# Designing a nanobody against a stage 0 sporulation protein A homolog

Target, the stage 0 sporulation protein A homolog from Peptococcaceae: MARIAIVEDFPAIRELYKYALEPMQAVIQDYPTGSEAIKQLPDFGPDLLILDHRLPDMTGNAIIEHLPQIQSIPIIVISGYLDPEILPRYESLGVSKILAKPIDLALLLEQVSQLLNSAAPS

Starting nanobody binder, numbered sequentially rather than by an antibody scheme: QVQLVESGGGLVQAGGSLRLSCAASGSTDLIFAVGWYRQAPGKERELVAAIFLQVNYTYYADSVKGRFTISRDNAKNTVYLQMNSLKPEDTAVYYCAAYLTGSEDDYWGQGTQVTVSS

This is the structural model for those sequences.
């Protein structure tokens, strides 16, 4: 059973993502802040991370930088605004995909399924 | 920019009903989700219900399932929360929030008080 972590500060959007991922029948844990995610992600042990770029206390890249071991799993970054500096920054951190808000829910499910079913990207 | 105005709050006996309205003005065509939240004295604000405009999905907190219904009227740019079988535990200030395409920010109304007496 796959273990999926979601880091997103808006409760309505966390519920939307959990609804979209229901077909995975995964264990899903969500976190409202970067600090809570940094504290709890190592114990949860996710197989995939869905990460909002903009959080109330930090940006999503800071979570990866504090937990470099998380780079060993697929990471999808979601951002409401895609500026040109965001892409190279996350690519250097080994992020698997960057998607724009509001996300197409079918695309999210497809990307999560593909990343969990494939060999880890090199 | 979007402005939200809640209305419909008040005092009601336990078992009664209220209908809250969240009227939106401004760039309303950018709204992709509306949530109703509540905050009781001494408690954190909690999501009660949400409607997502791009999908056929409505969310309800477990504490209100079967009693509350969220809906919208596109012609009036208004989202409603129908609250039935009200309990004293539903007493709170109710807020609507809107989430806009292309924005990292959410927008909030001023809140409307709901008081349920036993």
């Amino acid at each position: 059973m796959a273990r999926i972590a979601i880091v997103e500060d808006f409760p309505a959007i966390r519920e939307l993502y959990k609804y979209a991922l229901e077909p995975m029948q995964a264990v899903i844990q969500d976190y409202p802040t970067g600090s809570e995610a940094i504290k709890q992600l190592p114990d949860f042990g996710p197989d995939l991370l869905i990460l909002d770029h903009r959080l109330p206390d930090m940006t999503g890249n800071a979570i990866i930088e504090h937990l470099p071991q998380i780079q060993s799993i697929p990471i999808i970054v979601i951002s409401g605004y895609l500026d040109p500096e965001i892409l190279p920054r996350y690519e250097s951190l080994g992020v698997s995909k960057i998607l724009a808000k509001p996300i197409d829910l079918a695309l999210l499910l497809e990307q999560v399924s593909q990343l969990l079913n494939s060999a880890a990207p090199s | 920019q979007v402005q939200l105005v809640e209305s419909g709050g008040g005092l009601v006996q336990a078992g009664g009903s209220l209908r809250l309205s969240c009227a939106a003005s401004g760039s309303t065509d950018l709204i992709f989700a509306v949530g109703w939240y509540r905050q009781a004295p001494g408690k954190e604000r909690e999501l009660v219900a949400a409607i997502f405009l791009q999908v056929n999905y409505t969310y309800y907190a477990d504490s209100v399932k079967g009693r509350f219904t969220i809906s919208r009227d596109n012609a009036k740019n208004t989202v409603y929360l129908q609250m039935n079988s009200l309990k004293p535990e539903d007493t709170a200030v109710y807020y609507c929030a809107a989430y806009l395409t292309g924005s990292e920010d959410d927008y909030w109304g001023q809140g409307t008080q709901v008081t349920v007496s036993s």

All structures and binding effects here are computed predictions, untested by experiment.

## CDR1 and the neighboring loops

Q: How does F32W/N56D/E104D change affinity for the target?

A: It is predicted to raise it. In CDR1, the larger W32 keeps the target's I13 and P102 and also reaches L16 and K101. D56 in CDR2, like the asparagine, only grazes target Y19. In CDR3, the shorter D104 keeps its hydrogen bonds to target S79 and the G80 backbone but loses the one to Y81. No single mutation can take the credit, and all three carry forward.

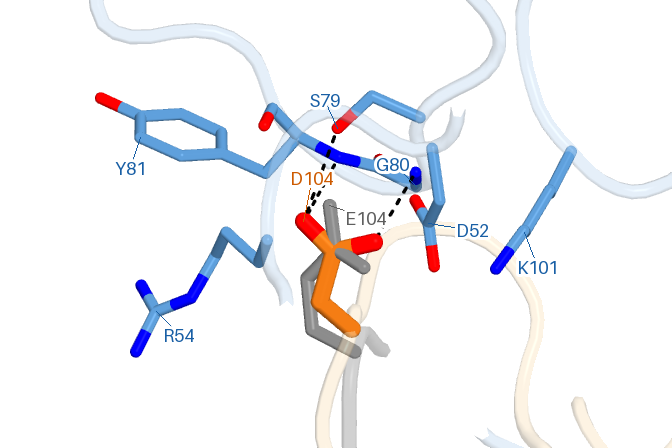
E104D beside target D52, R54, S79, G80 and Y81, with the old side chain gray, the new one orange and target residues blue. Throughout, dashed lines are the polar contacts of just the one model drawn; the text follows the consensus of the predictions, so the two can differ.

Q: What happens to binding when the binder carries W32Y?

A: Predicted binding stays about level. Tyrosine keeps the target's I13 and P102 but gives up L16 and K101, while framework Y37 gains a hydrogen bond to the target's A12 backbone. Tryptophan's extra reach seems dispensable, though W32 stays for now.

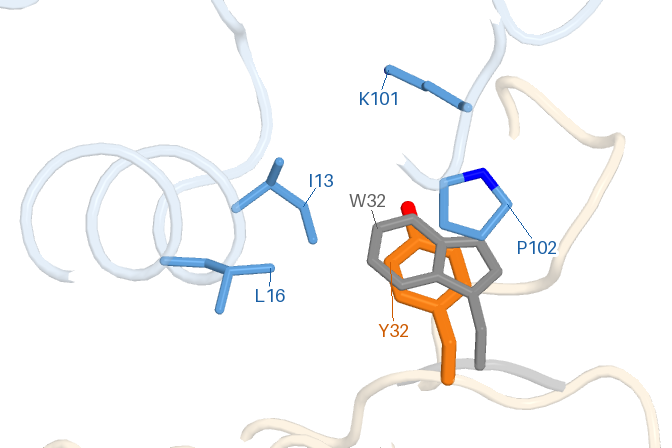
W32Y with target I13, L16, K101 and P102.

Q: Is W32Y/Y57F/D106P predicted to be the better binder?

A: Yes, and it becomes the best design so far. Without its hydroxyl, CDR2's F57 adds target E15 to L16 and Y19, perhaps fitting this helix more closely. Y32 holds only target P102, and CDR3's P106 leaves target F10, which framework L47 picks up. Since W32Y alone was neutral, the other mutations may supply the gain.

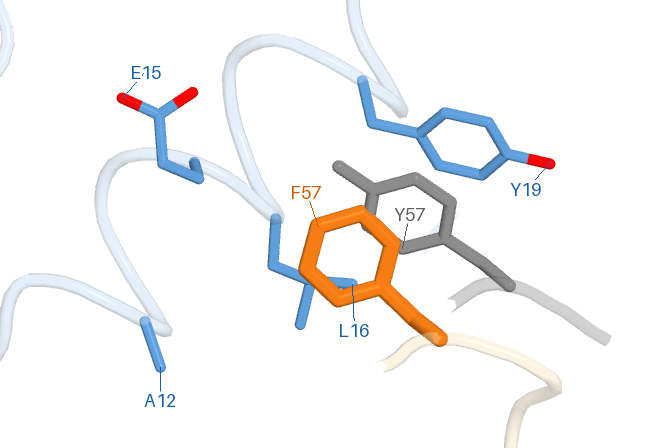
Y57F with target A12, E15, L16 and Y19.

## CDR2 and the target helix

Q: If the F52Y variant were made, would it lose grip on the target?

A: Yes, its modeled grip loosens. CDR2's F52 lies against the target's A12, I13 and L16. Tyrosine adds a hydrogen bond to the A12 backbone but loses I13, suggesting that a hydroxyl disturbs the fit on this nonpolar patch. F52 stays.

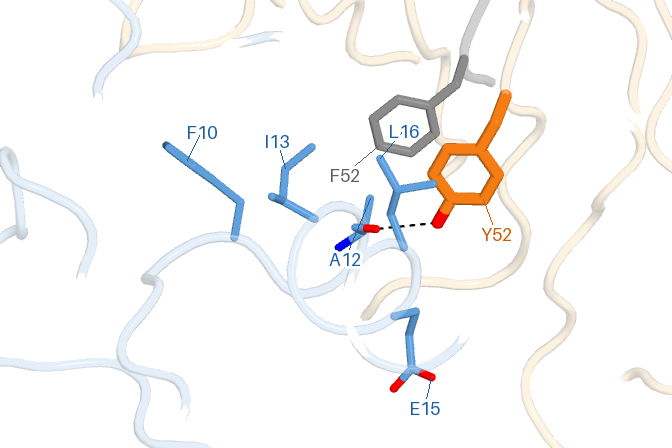
F52Y with target A12, I13 and L16.

Q: How would F52I/F57L/Y59S change engagement with the target?

A: It greatly weakens predicted engagement and is dropped. These CDR2 rings cover the target helix from P11 to Y19, with Y59 against P11, A12 and E15. Smaller side chains probably cannot fill that space, but the variant has no reliable modeled position to confirm it.

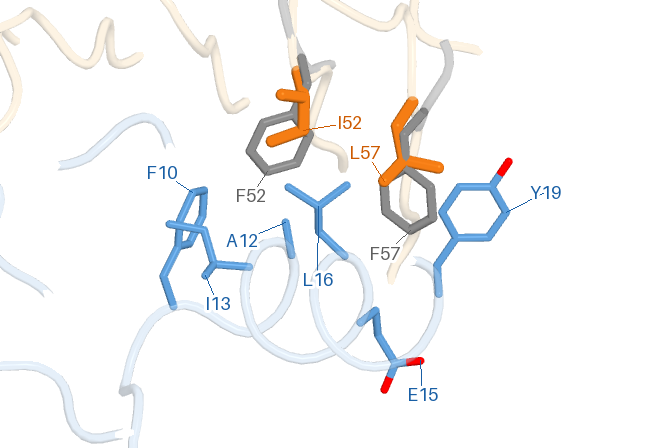
F52I and F57L, laid onto the earlier design's pose, with target A12, I13, E15, L16 and Y19.

Q: How does F57R/T101D/G102N change affinity?

A: Predicted affinity falls sharply, and the binder shifts position. R57 keeps target Y19 but loses E15 and L16, plausibly because a charged chain replaces a nonpolar ring poorly. In CDR3, D101 still meets target P102, and N102 remains peripheral. None is kept.

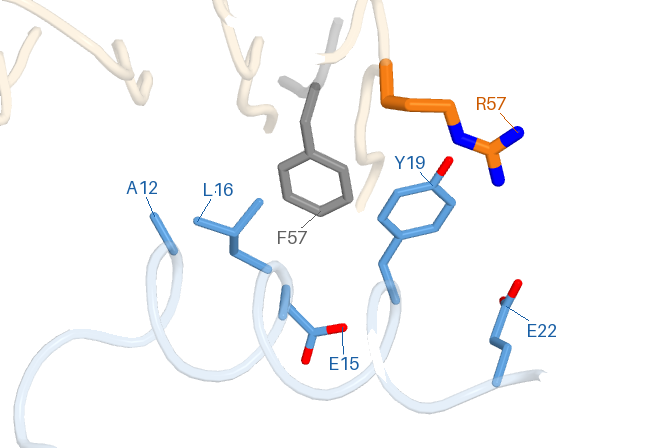
F57R with target E15, L16, Y19 and E22.

## CDR3 and its surroundings

Q: What happens to binding with S103N?

A: It is expected to stay about level. Both serine and asparagine merely brush the target's G80, so the larger polar side chain appears to find nothing useful. S103 remains.

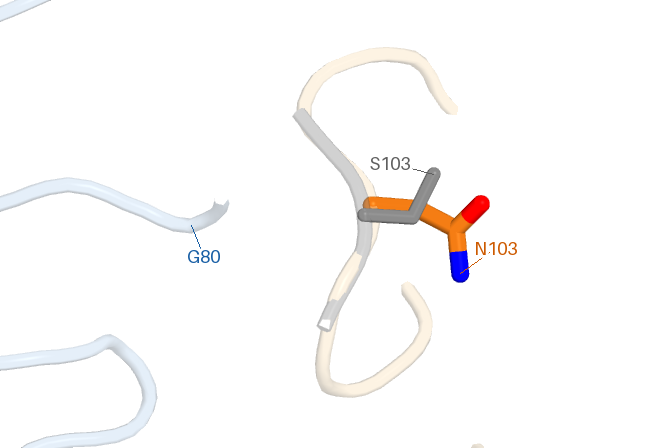
S103N beside target G80.

Q: Is Y32W/Q54N/Y99E predicted to be the better binder?

A: No, it is predicted worse and is dropped. W32 regains the target's I13 and K101, while CDR2's N54 loses a faint touch on P102. In CDR3, E99 trades target F10 for I13, and binder D104 sits near the like-charged target D52. As the two rings at 32 performed alike earlier, the acid at 99 is a plausible, unisolated cause.

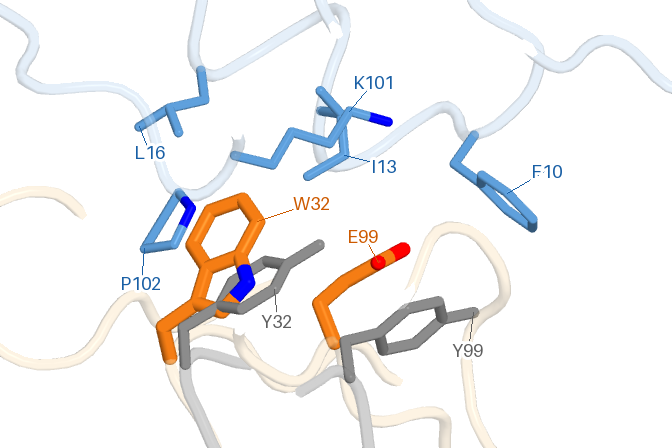
Y32W and Y99E with target F10, I13, K101 and P102.

Q: If A50G/F57L/Y59R were made, would it lose grip?

A: Yes, its predicted grip loosens greatly, and it is not kept. CDR2's A50 only skims the target's F10 and A12, whereas F57 and Y59 cover much of the helix. Losing both rings may be the main cost, though the new placement is too uncertain to interpret.

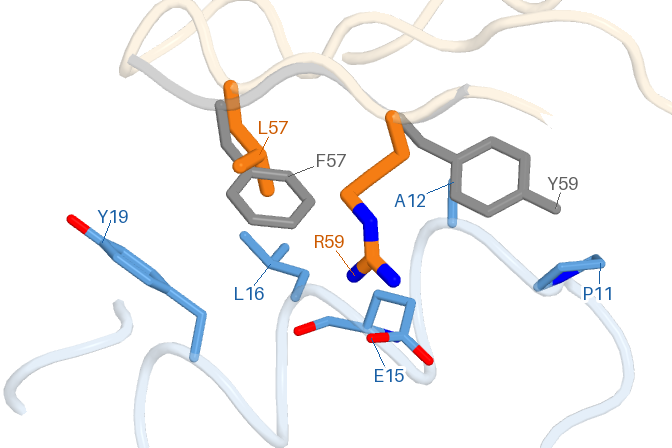
Y59R and F57L, laid onto the earlier design's pose, with target P11, A12, E15, L16 and Y19.

Q: How would F57M/S103L/D104H change engagement?

A: It weakens modeled engagement severely and is discarded. M57 retains the ring's partners, and L103 gains a backbone hydrogen bond to target G80. H104, however, loses aspartate's salt bridge to target R54 and its bonds to the G80 and Y81 backbone, bonding to the R54 backbone instead. This loop site probably prefers an acid.

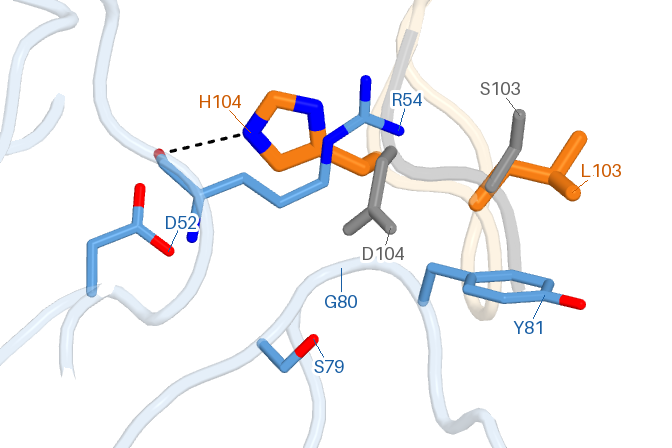
D104H and S103L with target R54, S79, G80 and Y81.

## The helix face and the loops beside it

Q: How does F52L/F57Y/T101N change affinity?

A: Predicted affinity drops steeply, so nothing carries forward. The mutations remove a ring from the target's A12, I13 and L16, restore the hydroxyl at 57, and alter the threonine against target P102. With no dependable model of the complex, the new contacts are unknown.

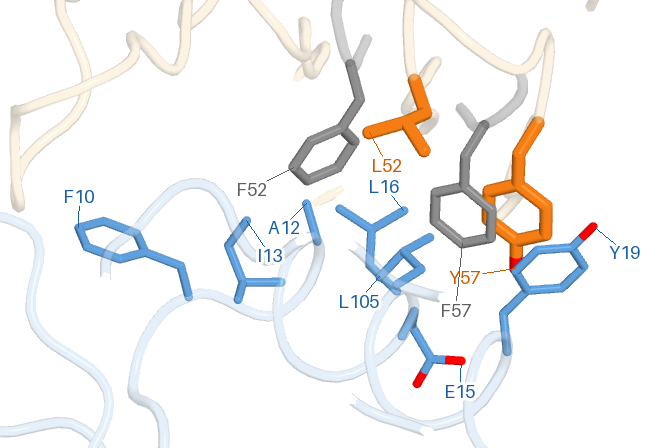
F52L and F57Y with target A12, I13, E15, L16 and Y19.

Q: What happens to binding with F52L/F57Y/G102A?

A: Predicted binding deteriorates greatly, and this design is dropped too. L52 leaves the target's A12 and I13, touching L16 and L105, and Y57 loses E15. Binder A102 stays marginal, while D104 loses its salt bridge. Earlier leading designs tolerated Y57, which casts suspicion on F52L, shared with the previous design.

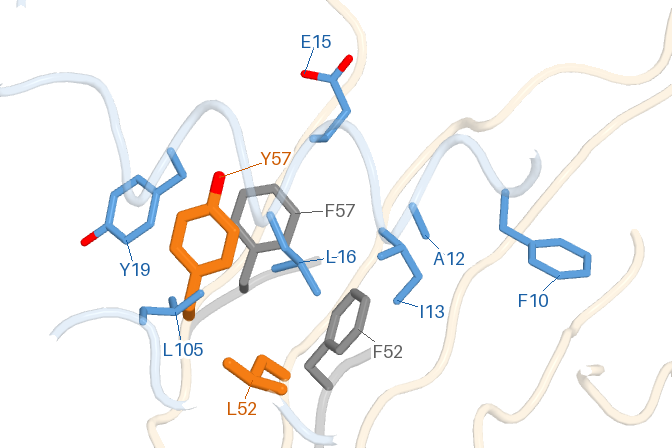
F52L and F57Y with target A12, I13, E15, L16 and L105.

Q: Is Y99A predicted to be the better binder?

A: No, it is predicted far worse, so Y99 stays. Alanine still touches target F10 and adds I13, so its own contacts do not explain the drop. Elsewhere, binder L47 loses F10, F52 loses I13 and F57 loses E15, hinting that bulk at 99 helps seat the binder.

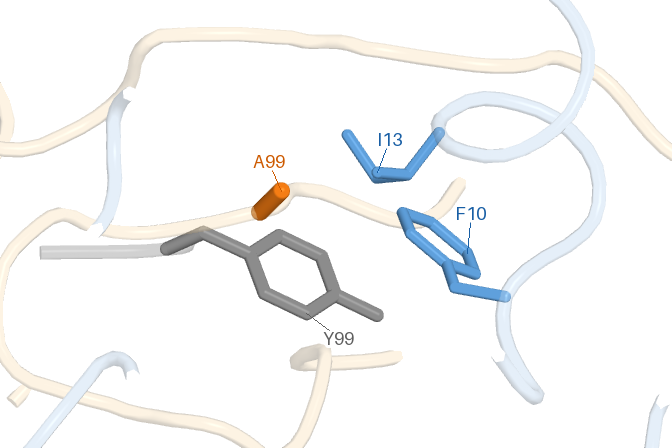
Y99A with target F10 and I13.

Q: If Y32I/Y59L/S103D were made, would it lose grip?

A: Yes, its grip is expected to loosen greatly, and it is set aside. It removes the rings facing target P102 and the start of the helix, and places a second acid beside binder D104. Any of these could matter, as the model settles on no trustworthy arrangement.

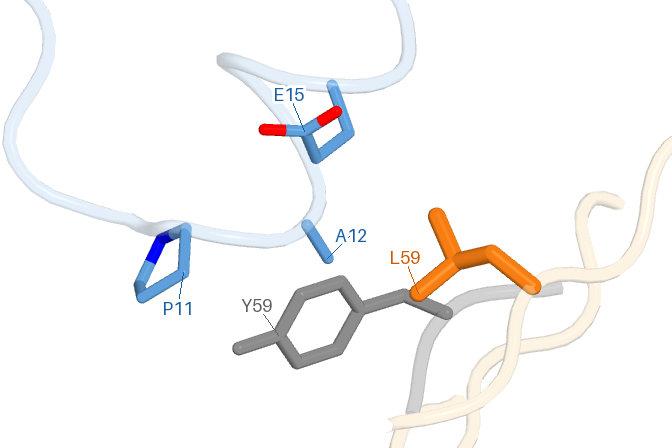
Y59L with target P11, A12 and E15.

Q: How would F52T/V55L/Y59R change engagement?

A: It sharply weakens predicted engagement and is not adopted. The small T52 loses target L16, CDR2's L55 moves from target L105 to Y19, and R59 loses E15 despite their opposite charges. Binder D104 also lets go of target G80, so poor helix coverage may unsettle the loop site.

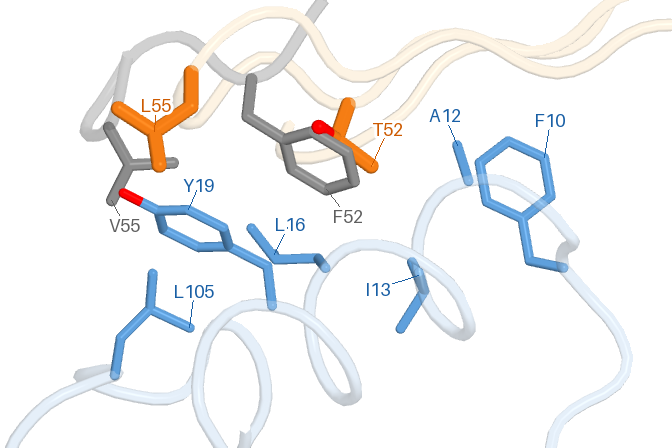
F52T and V55L with target A12, I13, L16, Y19 and L105.

## CDR3 and the target's loops

Q: How does Y99G change affinity?

A: It lowers predicted affinity a great deal, and Y99 stays. Glycine hardly reaches target F10, and binder L47, F52 and F57 lose the same contacts as with alanine. This again suggests that position 99 needs a substantial side chain.

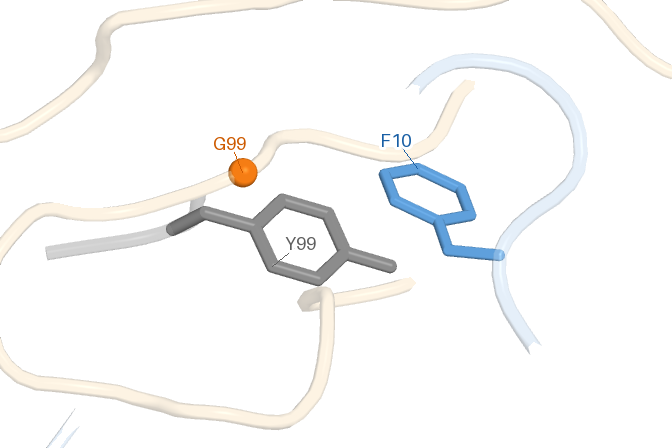
Y99G beside target F10.

Q: What happens to binding with Y59D/T101F/S103A?

A: Modeled binding becomes far worse, and none of the mutations is kept. D59 loses target P11 and puts an acid beside E15, which probably repels it. F101 finds no partner beyond target P102, and binder V55 loses target L105. A103's new backbone hydrogen bond to target G80 does not compensate.

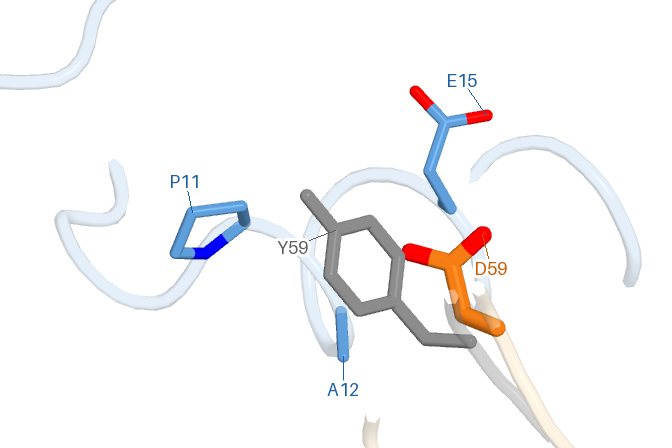
Y59D with target P11, A12 and E15.

Q: Is Y99R predicted to be the better binder?

A: Yes, and it becomes the best design so far. Arginine lies against target F10 as tyrosine did, and binder S103 gains a backbone hydrogen bond to target G80. Its long chain may supply the bulk that alanine and glycine lack, and its positive charge may suit the aromatic ring better than glutamate's negative one.

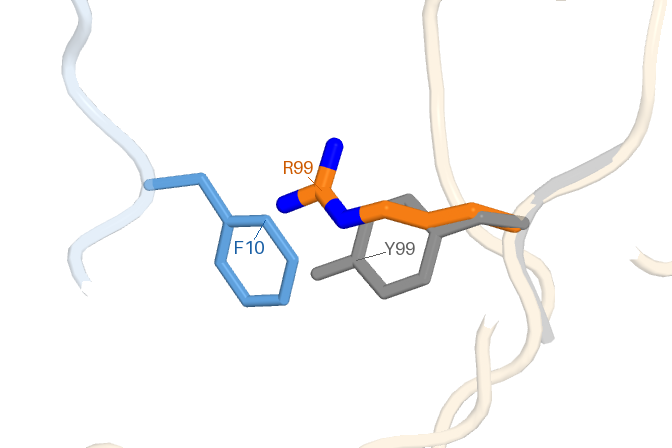
Y99R beside target F10.

Q: If Y59G/S103D/D104L were made, would it lose grip?

A: Yes, its predicted grip loosens drastically, and it is dropped. G59 removes a ring from the target helix, and L104 cannot form aspartate's salt bridge to target R54 or its hydrogen bonds to G80 and Y81. An acid at 103 apparently cannot substitute, although no convincing binding position emerges.

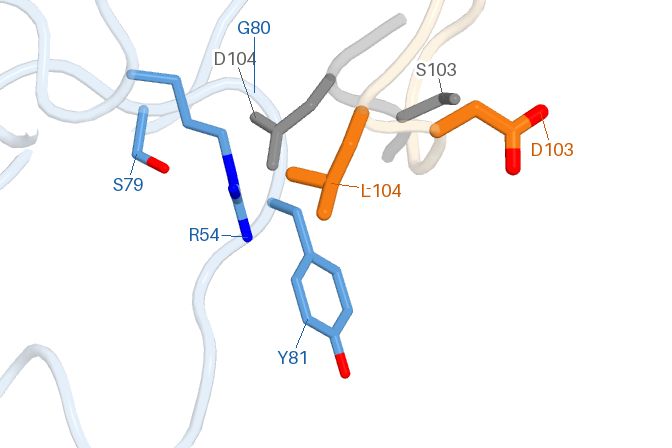
D104L and S103D, laid onto the earlier design's pose, with target R54, S79, G80 and Y81.

## What this target wants from a binder

The best design overall carries F32Y/N56D/Y57F/Y99R/E104D/D106P. It is predicted to bind far better than the starting nanobody, with a confidently modeled interface.

Its sequence: QVQLVESGGGLVQAGGSLRLSCAASGSTDLIYAVGWYRQAPGKERELVAAIFLQVDFTYYADSVKGRFTISRDNAKNTVYLQMNSLKPEDTAVYYCAARLTGSDDPYWGQGTQVTVSS

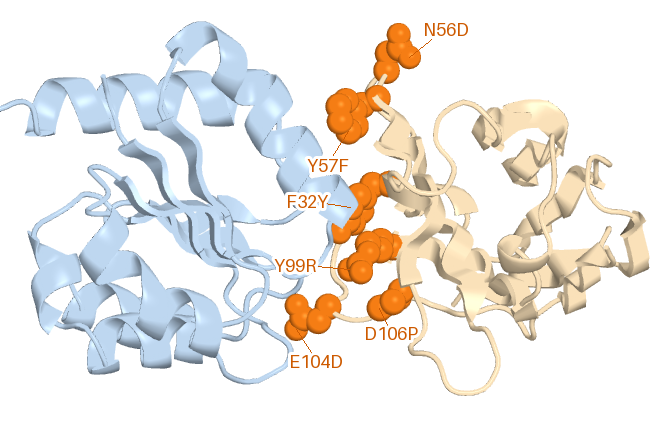
The final complex, with the target pale blue, the binder pale orange and side chains that differ from the start as orange spheres.

The predictions favor aromatic CDR2 side chains along the target helix: F52 against A12, I13 and L16, F57 against E15, L16 and Y19, and Y59 against P11, A12 and E15. The case for F52 is most direct, since even tyrosine alone fares worse, while 57 and 59 changed only in combinations. Binder L47, V55 and T101 add contacts with the target's F10, L105 and P102, respectively.

In CDR3, they favor a long side chain at 99 against target F10, with arginine the best tried. They also favor an acid at 104, where aspartate pairs with target R54 and bonds to the G80 and Y81 backbone. Position 32 accepts tyrosine or tryptophan beside target P102, and 103 accepts serine or asparagine.

The predictions argue against shrinking position 99, replacing the CDR2 rings with smaller or charged residues, and removing the acid at 104. An extra contact or hydrogen bond does not by itself signal better predicted binding.